Sequence changes in a minibinder against a Streptomyces allene oxide cyclase barrel-like domain-containing protein

Target, a Streptomyces allene oxide cyclase barrel-like domain-containing protein (possibly a single domain of it): MKASHALTLGALTLLPAMLIASPAQGDTDRDKDSVKQFTLTTTNSQGQFPNVTADLVGKNNKKVGFVTTNCVIVDSTPDETTTCYGSYVLKEGQLTWQNATRDPQTPYLIAITGGTGKYCEASGQIRVVRTESQPGGGLYELKVITGRKCSTS

Starting binder: SFFRKKKLKIGDRTIYLRPILAIGYGNIYSIKYRGKRLFLKVEEDIDEETLKEKVKELLEEAEQ

All structures described here, and every gain, loss or lack of change in binding, are computed estimates rather than measurements.

The starting binder is the initial reference, the design each mutant is built on and compared with until a better one replaces it. In L21M+F39W, the changes fall on Leu21 in binder strand 2, which rests against target Tyr108, Val128 and Thr131, and Phe39 in strand 4, which meets target Phe49 and Ile73. The pair is predicted to be tolerated, with no real gain, and is not kept. Both new side chains retain these partners, probably because they preserve the hydrophobic character, although a backbone hydrogen bond from position 21 to target Asn99 disappears.

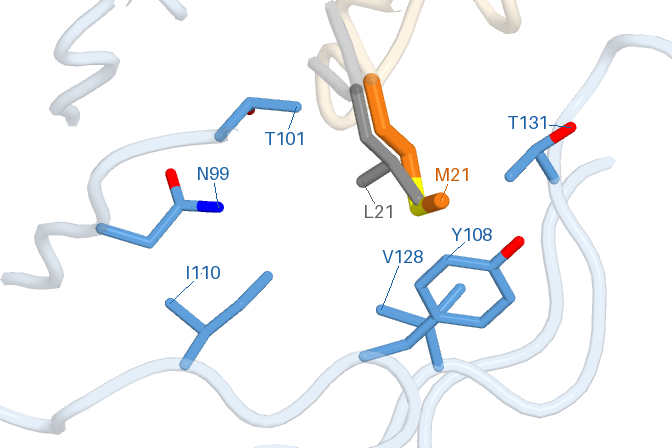
L21M beside target Asn99, Tyr108, Val128 and Thr131, with the old side chain in gray, the new one in orange and target residues in blue. In every panel, a dashed line is a polar contact in that particular model; the description keeps to bonds found in a majority of the models.

Mutant I20V+E44I alters Ile20 in strand 2, which contacts target Phe49 and Thr82, and loop residue Glu44, which makes a backbone hydrogen bond with target Ser133 and touches Gln134. Computed binding goes down. The binder shifts, Val20 no longer reaches Thr82, and Ile44 lies against Ser133 without the hydrogen bond. Either loss could contribute.

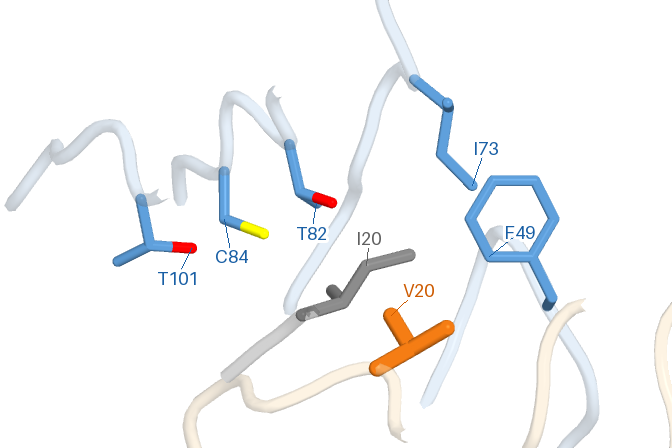
I20V with target Phe49, Ile73 and Thr82.

R4Y+F39H replaces Arg4, a loop residue grazing target Asp103 and Pro104, and Phe39, the partner of target Phe49 and Ile73. This is computed to be unfavorable. In a shifted pose, Tyr4 remains peripheral and His39 keeps only Phe49. A smaller, more polar ring may cover this hydrophobic patch less well than phenylalanine or tryptophan.

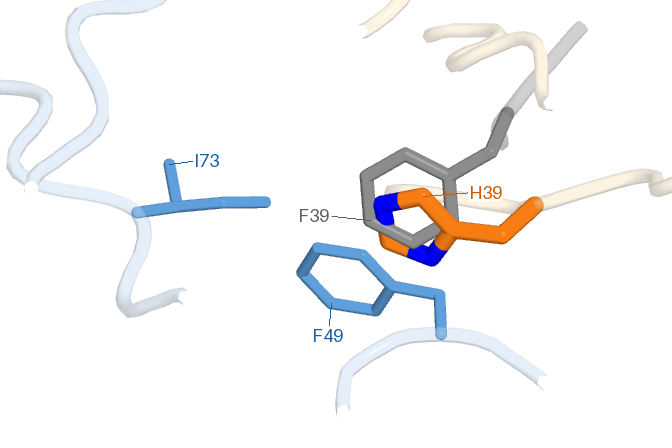
F39H with target Phe49 and Ile73.

In I23N+Y25L, the outgoing residues are loop residue Ile23, nestled among target Val67, Tyr88, Trp97, Ile110 and Tyr140, and Tyr25 in strand 3, which lies on target Phe49 and Val52. The mutant is predicted to be damaging. The pose moves, Asn23 retains only Trp97 from that pocket, and Leu25 trades Phe49 for Thr69. A polar amide is probably a poor match for such nonpolar surroundings.

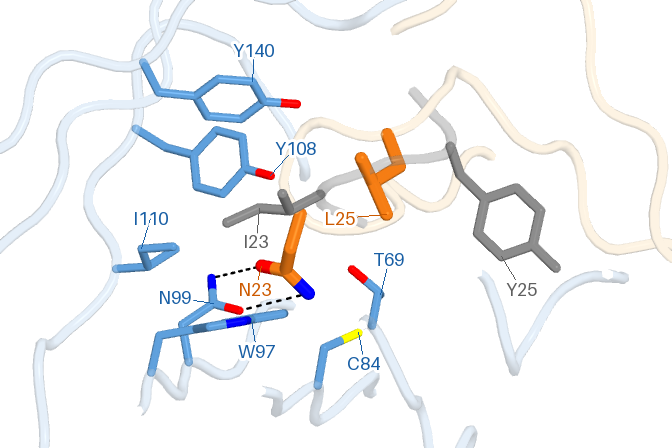
I23N+Y25L with target Thr69, Trp97, Tyr108, Ile110 and Tyr140.

K41R+E44R changes Lys41 in strand 4, which only brushes target Glu132 and Ser133, and Glu44, which adjoins Ser133 and Gln134. Computed binding goes up, and this mutant becomes the reference. The binder repositions, with Arg41 hydrogen bonding to target Ser45 and the Gly47 backbone, and Arg44 to the backbone of target Glu132. Arginine's reach and hydrogen bond donors plausibly suit these polar loops, though the two contributions cannot be separated.

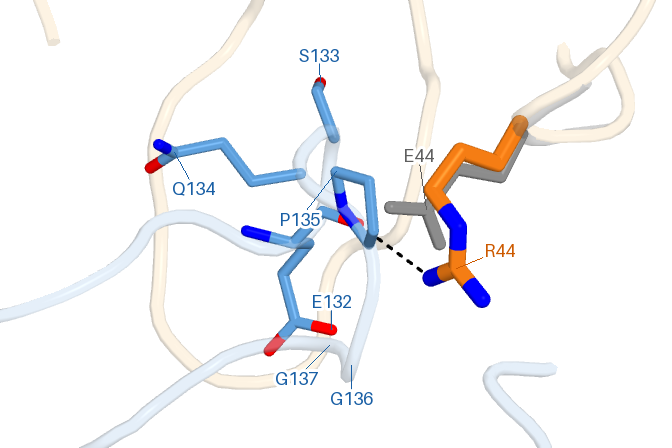
E44R near target Glu132, Ser133 and Gln134, with the old binder superposed on the new pose.

In the new reference, Tyr25 covers target Phe49, Val52, Thr69 and Cys71 and hydrogen bonds to the Pro50 backbone, while Arg37 in strand 4 lies on target Ile73 and forms salt bridges with Asp75 and Glu80. Mutant Y25H+R37M is computed to be strongly unfavorable. His25 keeps much of the packing but loses Cys71 and the Pro50 bond. Met37 touches Ser76 and Glu80 but has no charge to offer the acidic patch, a likely source of the loss.

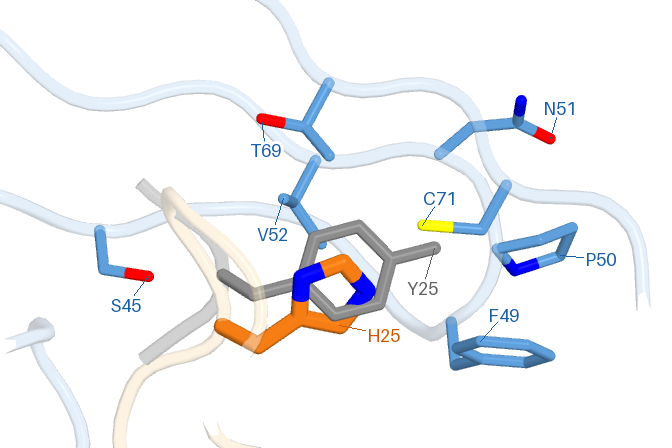
Y25H with target Phe49, Pro50, Val52, Thr69 and Cys71.

K5R+N27L substitutes loop residue Lys5, which by now has no stable partner, and Asn27 in strand 3, which sits against target Ser133. The pair is predicted to be advantageous and is carried forward as the reference. With another shift in pose, Arg5 forms salt bridges to target Asp79 and Asp103, and Leu27 makes a backbone hydrogen bond to Ser133. The new charge pairing is an attractive explanation, but Leu27 may share the credit.

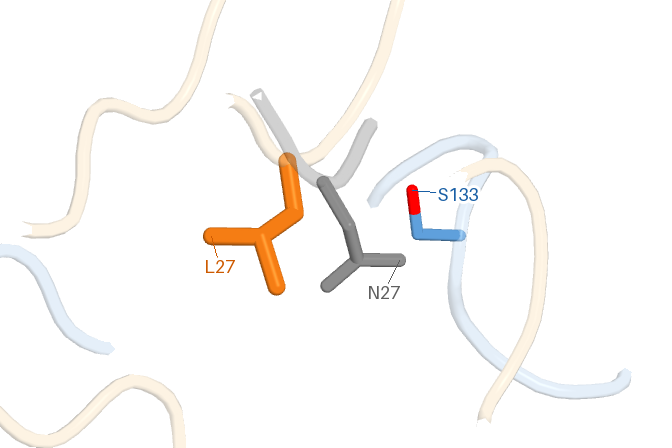
N27L beside target Ser133, with the old binder superposed on the new pose.

F3T+R5H exchanges loop residue Phe3, now lying on target Gln105, Thr106 and Gln134, and Arg5, the partner of both aspartates. Computed binding goes down. Thr3 merely grazes target Asp103, His5 finds no lasting contact, and binder Arg18 loses its salt bridge to target Asp79. The shorter, largely uncharged side chains appear to loosen this edge of the interface.

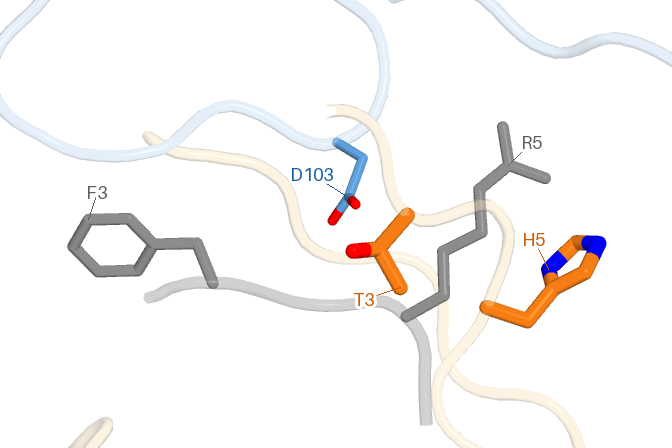
F3T+R5H near target Asp103, with the old binder superposed on the new pose.

R5W+R37V replaces the arginines paired with target Asp79 and Asp103 and with target Asp75 and Glu80, respectively. The prediction is that this is severely damaging. The binder moves, Trp5 has no stable partner, and Val37 hardly reaches the target. Removing positive charge from both acidic sites probably accounts for the drop.

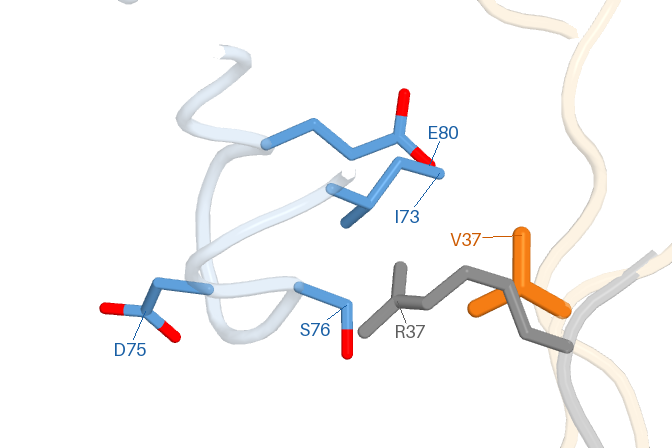
R37V with target Ile73, Asp75, Ser76 and Glu80.

Mutant I23V+R41L involves Ile23, now against target Trp97, Ile110, Val128 and Tyr140, and Arg41, which in this reference only skims target Ser45. Computed binding goes down sharply. No reliable bound arrangement emerges, so there are no new contacts to interpret, and this mutant alone cannot show which change is responsible.

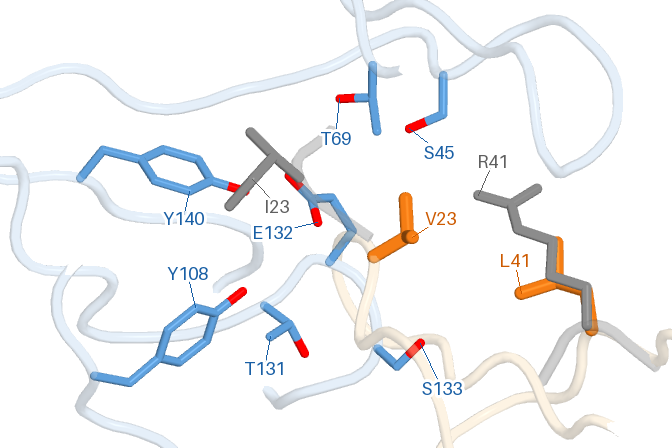
I23V+R41L superposed on the earlier design's pose, near target Ser45, Thr69, Glu132 and Tyr140.

I23P+Y25F changes the pocket residue Ile23 along with Tyr25, which here touches target Val52 and hydrogen bonds to the Gly47 backbone. It is computed to be highly unfavorable. Pro23 still occupies the pocket and Phe25 packs broadly, but the Gly47 bond is gone, and the shifted pose brings binder Arg44 near the like charge of target Arg130. The missing hydroxyl or a proline-stiffened loop could be to blame.

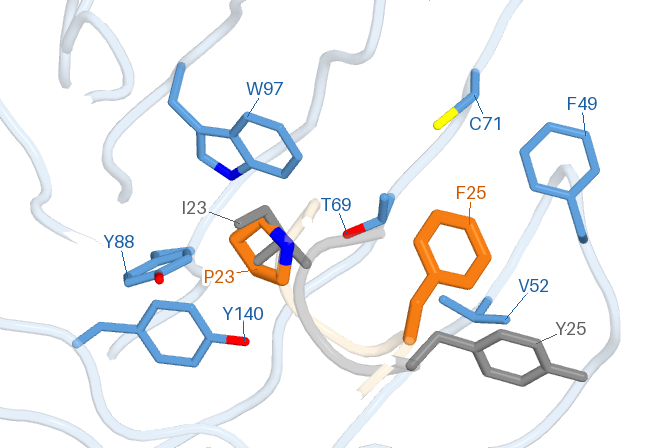
I23P+Y25F with target Phe49, Val52, Tyr88, Trp97 and Tyr140.

In F3R+L21F, the residues replaced are Phe3, on target Gln105, Thr106 and Gln134, and Leu21, now on target Pro104, Tyr108 and Thr131. The combination is predicted to be very damaging. Phe21 keeps these partners and adds Gln105, but Arg3 leaves its site and binder Arg5 loses its salt bridges. Phe3 may help hold that loop against the target, though a cost from the bulkier Phe21 cannot be excluded.

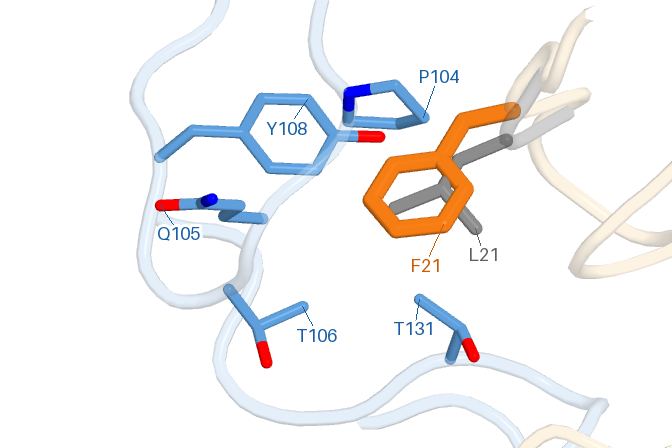
L21F with target Pro104, Gln105, Tyr108 and Thr131.

R37K+E43D makes charge-preserving changes at Arg37, which meets target Ile73, Asp75 and Glu80, and loop residue Glu43, which lightly touches target Ser133. Computed binding goes down steeply. Lys37 keeps the Glu80 salt bridge and hydrogen bonds to Ser76 but gives up Ile73 and Asp75, while Asp43 has no regular partner. This suggests that arginine's broad guanidinium group matters in addition to its charge.

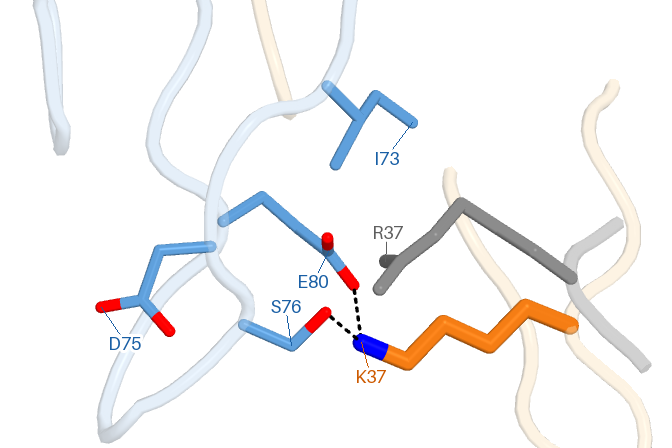
R37K with target Ile73, Asp75, Ser76 and Glu80.

L27Y+R44Q alters Leu27, whose backbone bonds to target Ser133, and Arg44, now only in glancing contact with that serine. The mutant is computed to be markedly unfavorable. Tyr27 keeps the bond, Gln44 grazes target Gln134, and binder Phe3 separates from target Thr106 and Gln134. These modest differences do not readily explain so large a drop.

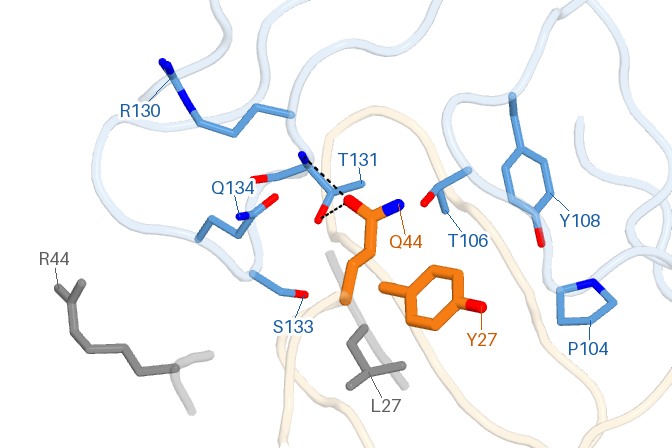
L27Y+R44Q with target Thr106, Thr131, Ser133 and Gln134.

P19A+I20A changes neighbors in strand 2, with Pro19 resting on target Pro104 and Ile20 spanning target Phe49, Ile73 and Thr82. Computed binding goes down. Ala19 still meets Pro104, but Ala20 retains only Thr82. As with valine earlier, a shorter side chain at position 20 probably leaves the hydrophobic patch underfilled.

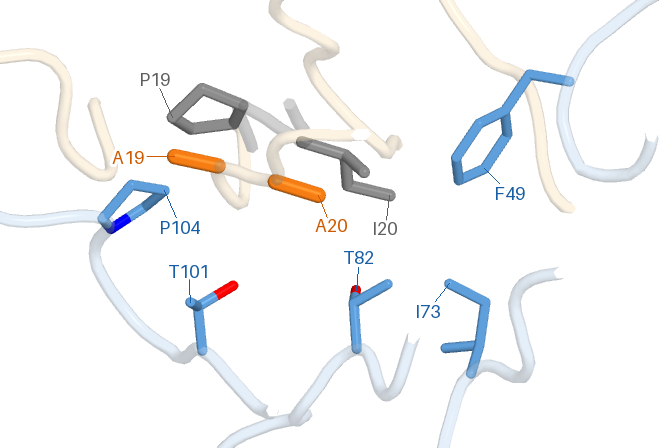
I20A and P19A with target Phe49, Ile73, Thr82 and Pro104.

Mutant F3W+G24A replaces Phe3, on target Gln105, Thr106 and Gln134, and loop residue Gly24, whose backbone hydrogen bonds to target Ser45, Glu132 and Tyr140. It is predicted to be severely damaging, and no dependable model of the complex is obtained. A methyl group may not fit the closely bonded loop at position 24, but the larger ring at position 3 could also be responsible.

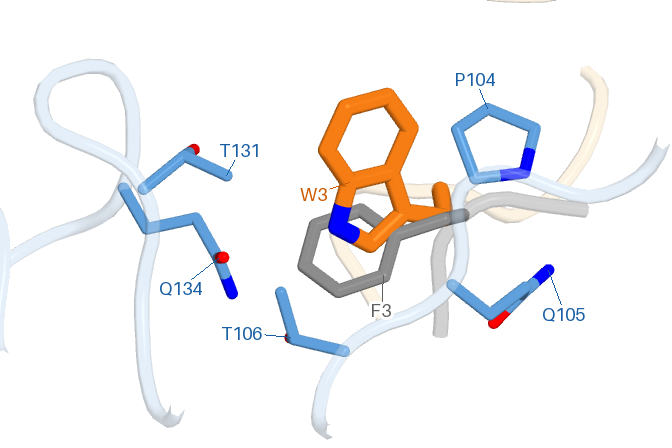
F3W with target Pro104, Gln105, Thr106 and Gln134.

P19V+I20Y revisits Pro19, on target Pro104, and Ile20, on target Phe49, Ile73 and Thr82. Here computed binding goes down by a large margin. Val19 gains a backbone bond with target Asp103, but Tyr20 abandons Phe49 and Ile73 for Glu80, Thr81 and Arg102, and binder Arg18 ends up near the like-charged Arg102. Tyrosine seems too large for the site that isoleucine fills.

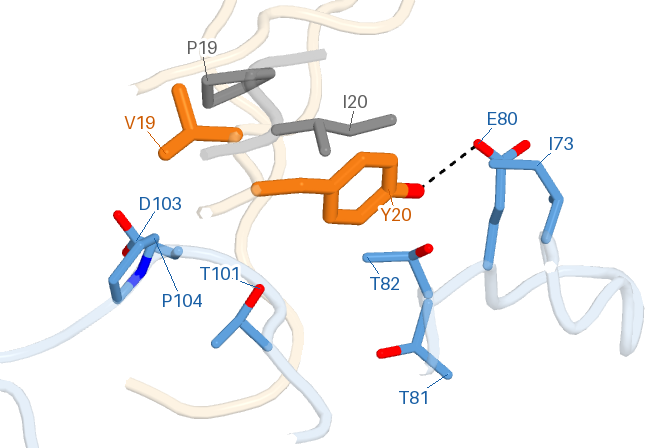
I20Y and P19V with target Ile73, Glu80, Thr82, Asp103 and Pro104.

I23V+I28V shortens Ile23, in the pocket of target Trp97, Ile110, Val128 and Tyr140, and Ile28 in strand 3, which touches target Phe49. This is computed to be favorable, and the mutant becomes the reference. Val23 keeps Trp97, Tyr140 and a backbone bond to target Thr69, Val28 keeps Phe49, and binder Arg18 gains a salt bridge to target Glu80. Slightly smaller side chains may seat the binder better, although the contacts do not establish this. Since valine can be accommodated at position 23, R41L is the likelier cause of the earlier loss with I23V+R41L.

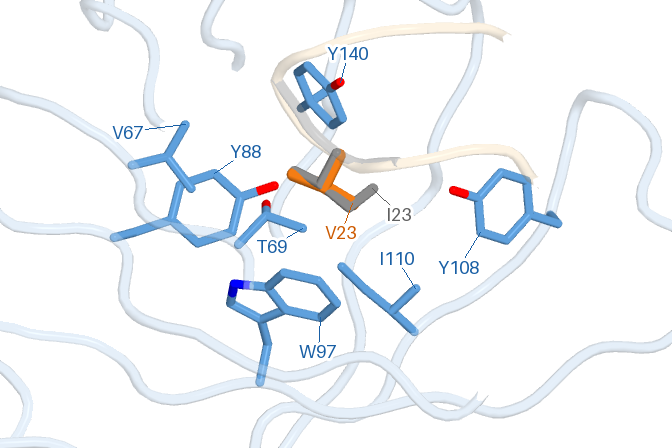
I23V with target Thr69, Trp97, Ile110 and Tyr140.

This reference is the best design overall. It carries K5R+I23V+N27L+I28V+K41R+E44R and is predicted to bind far better than the starting binder, with a confidently modelled interface.

Final binder: SFFRRKKLKIGDRTIYLRPILAVGYGLVYSIKYRGKRLFLRVERDIDEETLKEKVKELLEEAEQ

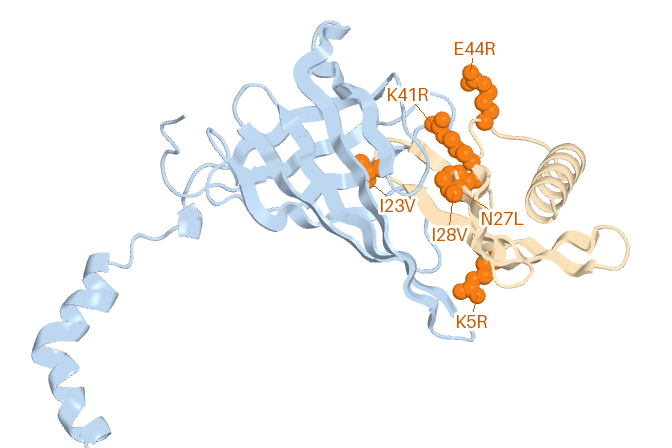
The whole final complex, with the target in pale blue, the binder in pale orange and side chains that differ from the start as orange spheres.

Because every mutant combines changes, the preferences at single positions are inferences. The predictions favor a hydrophobic center, with isoleucine at binder position 20 against target Phe49 and Thr82, leucine or methionine at 21 against target Tyr108 and Thr131, and valine or isoleucine at 23 against target Trp97 and Tyr140. Tyr25, Val28 and a phenylalanine or tryptophan at 39 complete the binder's cover of target Phe49. Gly24 supplies backbone hydrogen bonds beside the pocket, and Phe3 rests on target Thr106 and Gln134.

Around this center, the predictions favor arginine at binder position 5 for target Asp79 and Asp103 and at 37 for target Asp75 and Glu80, supported by binder Arg18 and Lys32. They also favor keeping Leu27, Arg41 and Arg44, although these side chains have no clear partners in the final model. They argue against replacing those arginines with neutral residues, substituting lysine at 37, placing a polar residue or proline at 23, shrinking or enlarging Ile20, and disturbing Phe3, Gly24 or Tyr25.